Engineer: The starting design is a nanobody against YhbY, an RNA-binding ribosome assembly protein from Gammaproteobacteria.

The target sequence is: MTATAKPLSEKQKKHLRGLAHALAPVSHLGNAGVTDAFLAELETTLAHHELIKLKVLAPDRTQRDTTIETLVERTGAIVITRIGNIAVLYRPNPGGPQLELPEN

The nanobody sequence is: QVQLVESGGGLVQAGGSLRLSCAASGYTSGIFLMGWFRQAPGKEREGVAAMYIYTGTTLYADSVKGRFTISRDKGKNTVYLQMDSLKPEDTATYYCAAYEPGGLTGRYVQWGQGTQVTVSS

Here is the predicted structure of the unmutated complex.
Amino acid sequence: MTATAKPLSEKQKKHLRGLAHALAPVSHLGNAGVTDAFLAELETTLAHHELIKLKVLAPDRTQRDTTIETLVERTGAIVITRIGNIAVLYRPNPGGPQLELPEN
Amino acid sequence: QVQLVESGGGLVQAGGSLRLSCAASGYTSGIFLMGWFRQAPGKEREGVAAMYIYTGTTLYADSVKGRFTISRDKGKNTVYLQMDSLKPEDTATYYCAAYEPGGLTGRYVQWGQGTQVTVSS
Repeated sequence: MTATAKPLSEKQKKHLRGLAHALAPVSHLGNAGVTDAFLAELETTLAHHELIKLKVLAPDRTQRDTTIETLVERTGAIVITRIGNIAVLYRPNPGGPQLELPEN
Repeated sequence: QVQLVESGGGLVQAGGSLRLSCAASGYTSGIFLMGWFRQAPGKEREGVAAMYIYTGTTLYADSVKGRFTISRDKGKNTVYLQMDSLKPEDTATYYCAAYEPGGLTGRYVQWGQGTQVTVSS
């Protein structure tokens, strides 16, 4: 069985950015970086709230971007947008997304 | 590319048990989630159980909580679904799924061929 890529459409991303506008950051990633404890908390948060804001504190943009890439690789979350130190992450529940997205 | 092979399906009487296996092969290093879906004739495919690979976090559909257990072999790309206290309504084709990040815009889903589970009353 061959899998295919399932990227979000620009319409779907715009919808998610709109929903995210009113959200407050749910947690902060600090100096300890991406630890097992942080990942466990992040997994719980994403399982309950498919769309979240995360504050990523890093010494510079390059390290922040690397940290966000690590989070994507470990969680499978999709980066909807980045504003300063804020990353908006979306991860639909695998059995059935809770957030309704417009059709592409 | 990831390939998934399910096994362990069959016919069982209500109250019985089955254990499904799903072996992933190929380029498996990017898999962040593996799980089980099922589809009965004329119905939509629905999620049953899933495991986030890096944390071990598990998810279950309400209809199977307490009866089904997802697990995996550490160091191997194989997940199992232990199905206990089976009911006729669990009858379906069970599919393994593996999820990979699709970069910043999406994700990829790979499906297995499916294995039939039939629970007789």

How does it sit?

Analyst: I number each chain sequentially, without an antibody scheme. In CDR1, Phe32 lies against target Thr75 and Gly76, and Leu33 against Pro94. In CDR2, Tyr52 meets Glu43 and hydrogen-bonds to Arg91, Tyr54 rests on Arg74, Thr55 on Leu39 and Glu43, and Leu59 on Pro94. CDR3 reaches target Glu73, Val79 and the N-terminal tail. All structures and outcomes here are computed, not measured.

Engineer: Is the variant with isoleucine in place of Thr55 predicted to bind worse?

Analyst: Yes, worse. Thr55 sits against Leu39 and Glu43 on a target helix, and the variant has no reliable pose. Isoleucine is larger and lacks the hydroxyl, which may suit the neighbouring carboxylate poorly.

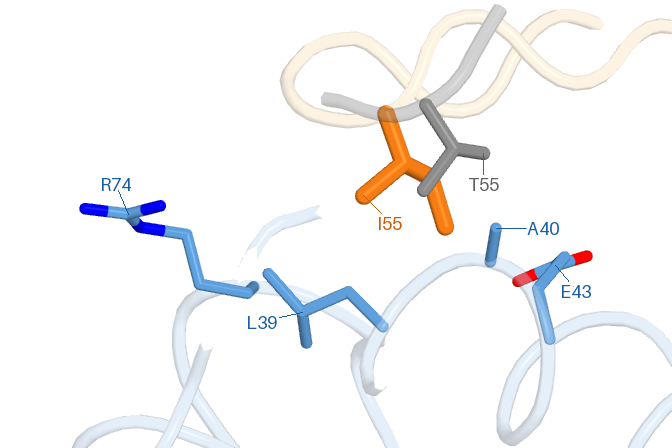
Isoleucine replaces binder Thr55 near target Leu39, Ala40, Glu43 and Arg74, with the old side chain gray, the new orange and target residues blue. Dashes in these pictures mark polar contacts in a single prediction; the text goes by what most predictions agree on, which may be fewer bonds.

Engineer: Is leucine in place of Thr57, in CDR2, a predicted gain in affinity?

Analyst: Yes, predicted affinity improves. Threonine only grazes target Glu43, whereas leucine settles against it, probably because its longer side chain can cover the glutamate's hydrocarbon stem. Leu57 joins the working design, the baseline for comparison.

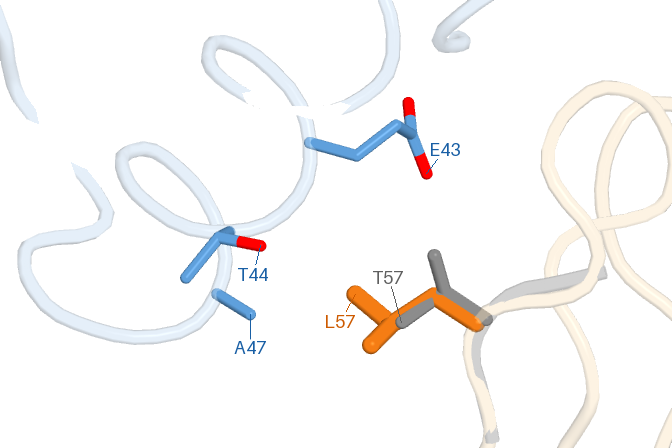
Leucine replaces binder Thr57 near target Glu43, Thr44 and Ala47.

Engineer: With tyrosine in place of Leu33 and arginine in place of Gly103, is modelled binding stronger or weaker?

Analyst: Much weaker, with no dependable pose. Leu33 normally touches target Pro94, while Gly103 in CDR3 has no consistent partner. Both changes add bulk, and I can't separate their effects.

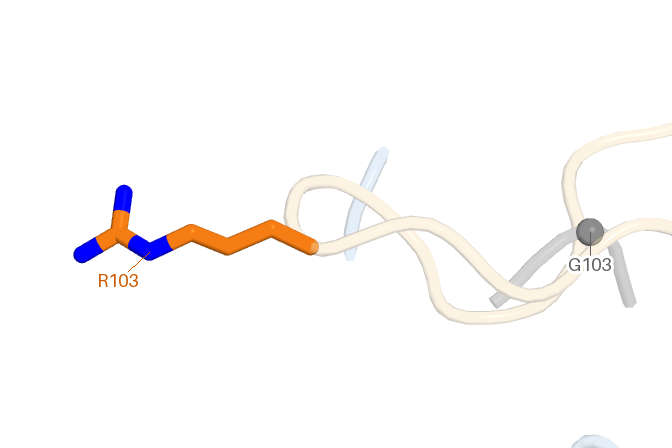
Arginine replaces binder Gly103, overlaid on the earlier pose, with no target residue close enough to draw.

Engineer: Is histidine in place of Phe32 likely to harm binding?

Analyst: Yes, the prediction is far worse, and the placement becomes uncertain. Phe32 covers target Thr75 and Gly76, where a helix ends. Histidine's smaller, more polar ring may be harder to bury there.

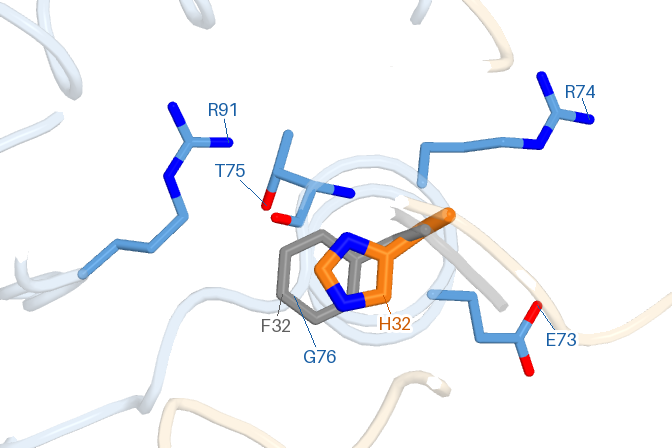
Histidine replaces binder Phe32 near target Glu73, Arg74, Thr75, Gly76 and Arg91.

Engineer: Is predicted binding worse or better with threonine in place of Leu33?

Analyst: Far worse, and no convincing pose emerges. Leucine offers a nonpolar surface to the ring of target Pro94. Threonine is shorter and partly polar, so it presumably fits that spot less well.

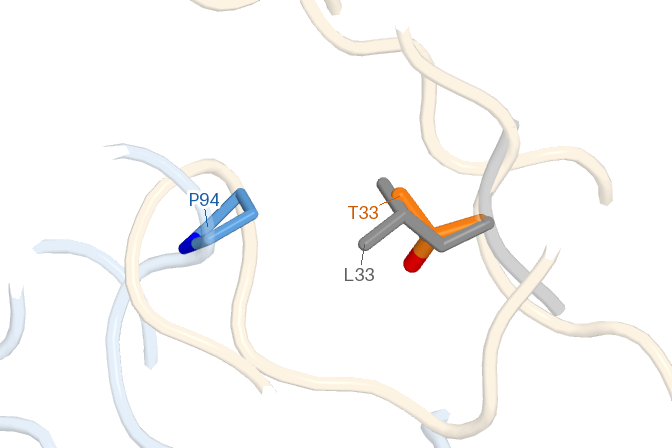
Threonine replaces binder Leu33, overlaid on the earlier pose beside target Pro94.

Engineer: Is isoleucine in place of Gly103 a predicted upgrade or downgrade?

Analyst: A downgrade, without a trustworthy pose. The contacts don't explain it, since Gly103 has no steady hold on the target. Perhaps CDR3 needs a backbone shape that glycine adopts easily.

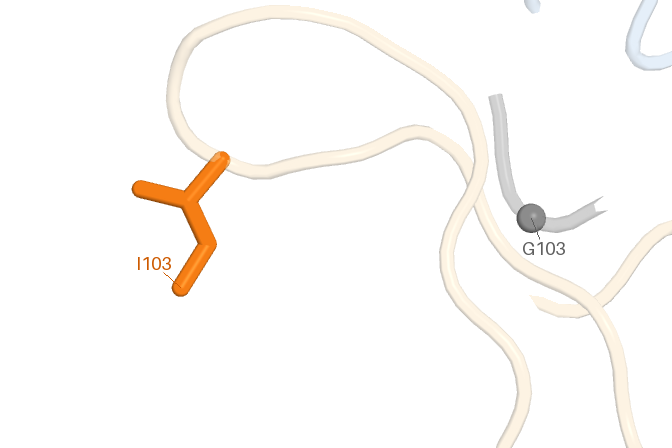
Isoleucine replaces binder Gly103, overlaid on the earlier pose, with no target residue within drawing range.

Engineer: Is the variant with tryptophan in place of Leu33 and leucine in place of Arg107 expected to bind worse?

Analyst: Yes, far worse, and it has no clear placement. Leu33 contacts target Pro94, while Arg107 in CDR3 just brushes Ala5. Crowding by tryptophan is plausible, given that the other Leu33 variants also fare badly, but either change could be responsible.

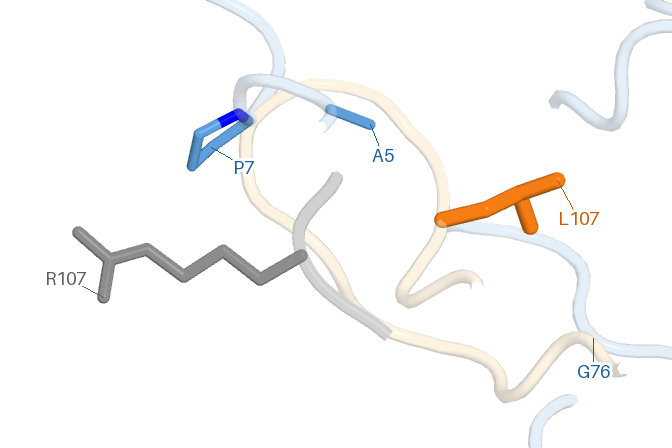
Leucine replaces binder Arg107, overlaid on the earlier pose near target Ala5, Pro7 and Gly76.

Engineer: Does serine in place of Leu59 raise predicted affinity?

Analyst: No, it lowers it sharply, leaving the pose in doubt. Leu59 also leans on target Pro94, and a small polar serine probably leaves that ring poorly covered.

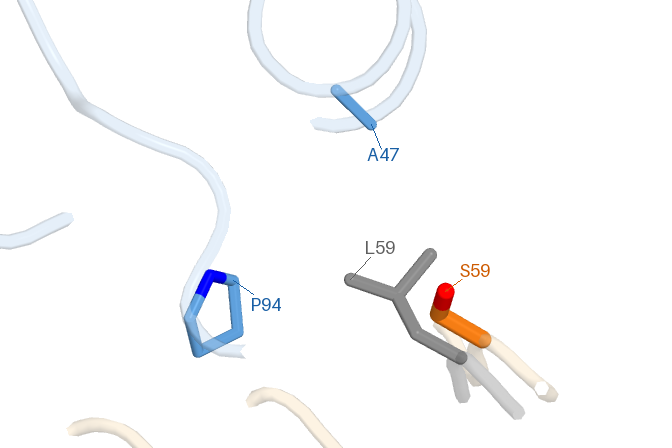
Serine replaces binder Leu59 near target Ala47 and Pro94.

Engineer: Stronger or weaker in the predictions: glutamine in place of Tyr52?

Analyst: Much weaker, with no settled pose. Tyr52 spans target Glu43 and Arg91 and hydrogen-bonds to the arginine. Glutamine can form hydrogen bonds too, but lacks the broad, rigid face that seems useful between those long side chains.

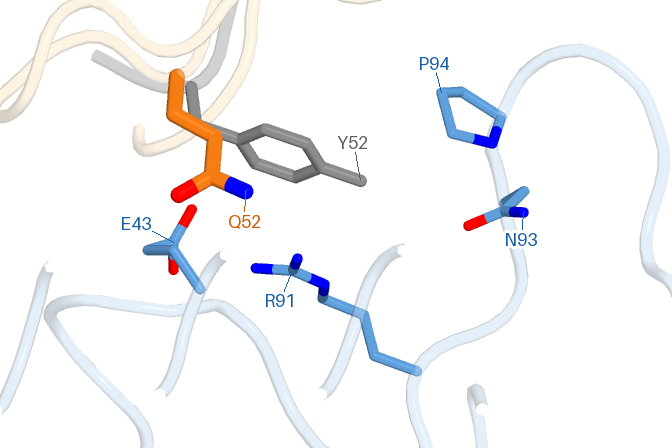
Glutamine replaces binder Tyr52, overlaid on the earlier pose near target Glu43, Arg91, Asn93 and Pro94.

Engineer: Is aspartate in place of Tyr54 predicted to be harmful?

Analyst: Yes, very, and the pose is unreliable. Tyr54 lies against target Arg74. An opposite charge might seem attractive, but short aspartate gives up the ring, which can lie along an arginine's stem and guanidinium group.

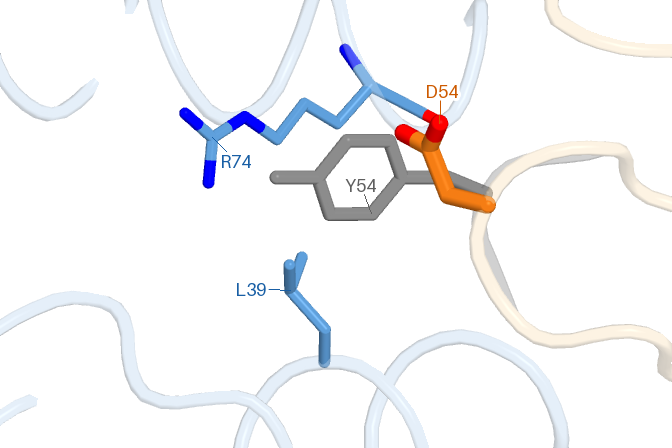
Aspartate replaces binder Tyr54, overlaid on the earlier pose near target Leu39 and Arg74.

Engineer: Is computed binding worse or better with arginine in place of Tyr54?

Analyst: Far worse, again with an uncertain placement. Repulsion from target Arg74 could contribute, but since both charges fare badly, losing the aromatic ring is the simpler inference.

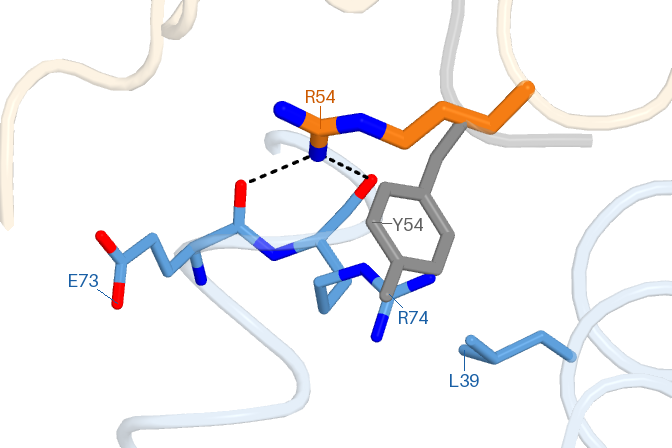
Arginine replaces binder Tyr54 near target Leu39, Glu73 and Arg74.

Engineer: Are tryptophan in place of Ala50 and alanine in place of Tyr52 together a predicted upgrade or downgrade?

Analyst: A downgrade. In CDR2, Ala50 hardly reaches target Pro94, whereas tryptophan covers it and Gly95. Ala52 keeps Glu43 but loses Arg91, including the hydrogen bond. Binder Leu104 gains target Val72, while binder Leu59 leaves Pro94. The gains apparently don't repay the losses, though neither change is isolated.

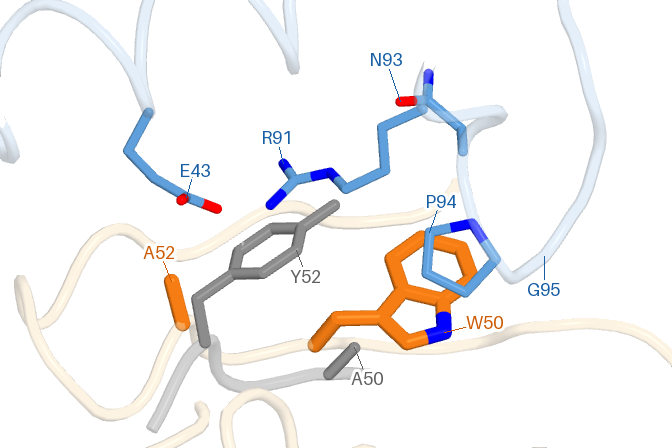
Tryptophan replaces binder Ala50 and alanine replaces Tyr52 near target Glu43, Arg91, Asn93, Pro94 and Gly95.

Engineer: Is the variant with asparagine in place of Tyr52 expected to bind worse?

Analyst: Yes, far worse, with no credible pose. Like glutamine, asparagine offers an amide where a ring bridges target Glu43 and Arg91. Hydrogen-bonding ability alone appears insufficient.

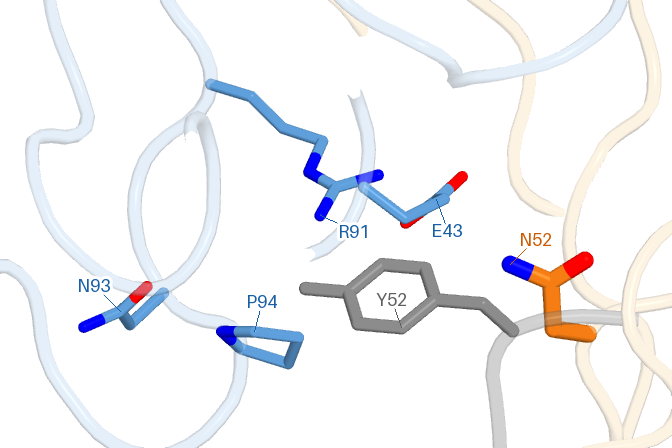
Asparagine replaces binder Tyr52 near target Glu43, Arg91, Asn93 and Pro94.

Engineer: Do tryptophan in place of Leu59 and glutamine in place of Arg107 bring a predicted gain in affinity?

Analyst: Yes, predicted affinity improves. Trp59 keeps target Pro94 and extends to Gly95, a flat ring suiting proline and exposed backbone. Gln107 trades arginine's faint touch on Ala5 for a hydrogen bond to the Gly76 backbone. Binder Ala50 closes onto Pro94 as framework Phe37 leaves it, and Tyr52 loses its hydrogen bond to Arg91. I can't divide the credit, and both changes enter the working design.

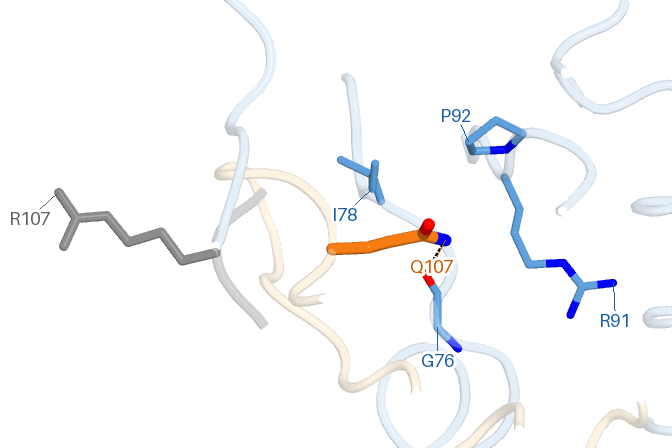
Glutamine replaces binder Arg107 near target Gly76, Ile78, Arg91 and Pro92, with the old binder overlaid on the new pose.

Engineer: With serine in place of Gly106, in CDR3, is modelled binding stronger or weaker?

Analyst: Stronger. Glycine skims target Lys6 and Ile78, while serine rests on Pro7. Binder Leu104 also gains contact with Glu69 and Val72, plus a backbone-to-backbone hydrogen bond with Val79. Serine is less flexible than glycine and may steady the loop against that strand. The working design takes Ser106.

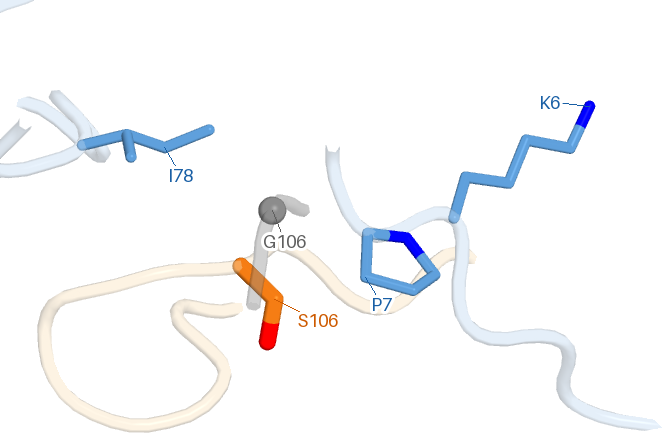
Serine replaces binder Gly106 near target Lys6, Pro7 and Ile78.

Engineer: Is glutamine in place of Tyr54 likely to harm binding?

Analyst: Yes, the prediction drops steeply and the pose becomes doubtful. By now Tyr54 hydrogen-bonds to target Asp36 and Arg74 while lying against Leu39 and Arg74. A neutral replacement fares like the charged ones, suggesting a need for the ring, perhaps with its hydroxyl.

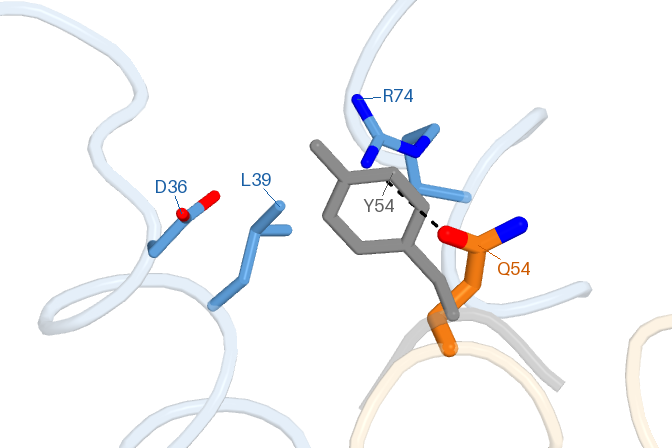
Glutamine replaces binder Tyr54 near target Asp36, Leu39 and Arg74.

Engineer: Is predicted binding worse or better with phenylalanine in place of Tyr52?

Analyst: Neither; it is about the same. Both rings contact target Glu43, Arg91 and Pro94. With the Arg91 hydrogen bond already gone, the hydroxyl seems dispensable. The working design keeps tyrosine.

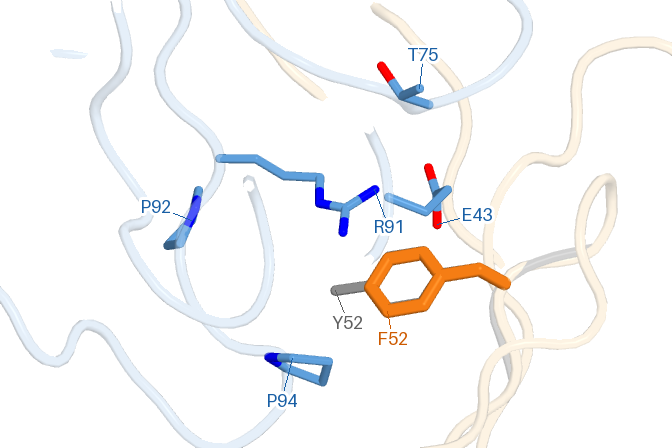
Phenylalanine replaces binder Tyr52 near target Glu43, Thr75, Arg91, Pro92 and Pro94.

Engineer: Which design is best overall?

Analyst: The one carrying Leu57, Trp59, Ser106 and Gln107. It is predicted to bind far better than the start, with a confidently modelled interface.

Its sequence is: QVQLVESGGGLVQAGGSLRLSCAASGYTSGIFLMGWFRQAPGKEREGVAAMYIYTGLTWYADSVKGRFTISRDKGKNTVYLQMDSLKPEDTATYYCAAYEPGGLTSQYVQWGQGTQVTVSS

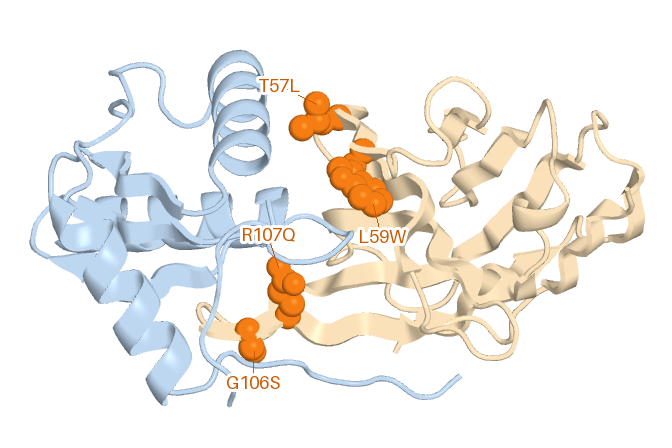
The final complex shows the target in pale blue, the binder in pale orange and side chains that differ from the start as orange spheres.

Engineer: What does this target want from a binder?

Analyst: The predictions favor nonpolar cover for target Pro94, here from binder Leu33, Ala50 and Trp59. They favor rings at three binder positions: phenylalanine at 32 over Thr75 and Gly76, tyrosine or phenylalanine at 52 between Glu43 and Arg91, and tyrosine at 54 by Asp36, Leu39 and Arg74. Target Glu43 suits binder Leu57 and Thr55, which hydrogen-bonds to it in the final model.

In CDR3, they favor glycine at 103, serine at 106 beside target Pro7, and hydrogen bonds to the target's backbone, from Leu104 to Val79 and from Gln107 to Gly76, though glutamine appears only alongside Trp59. They disfavor polar or charged replacements for the rings, small polar residues at 33 or 59, and isoleucine at 55 or 103. Large aromatics at 33 also look risky, although they appear only in paired changes.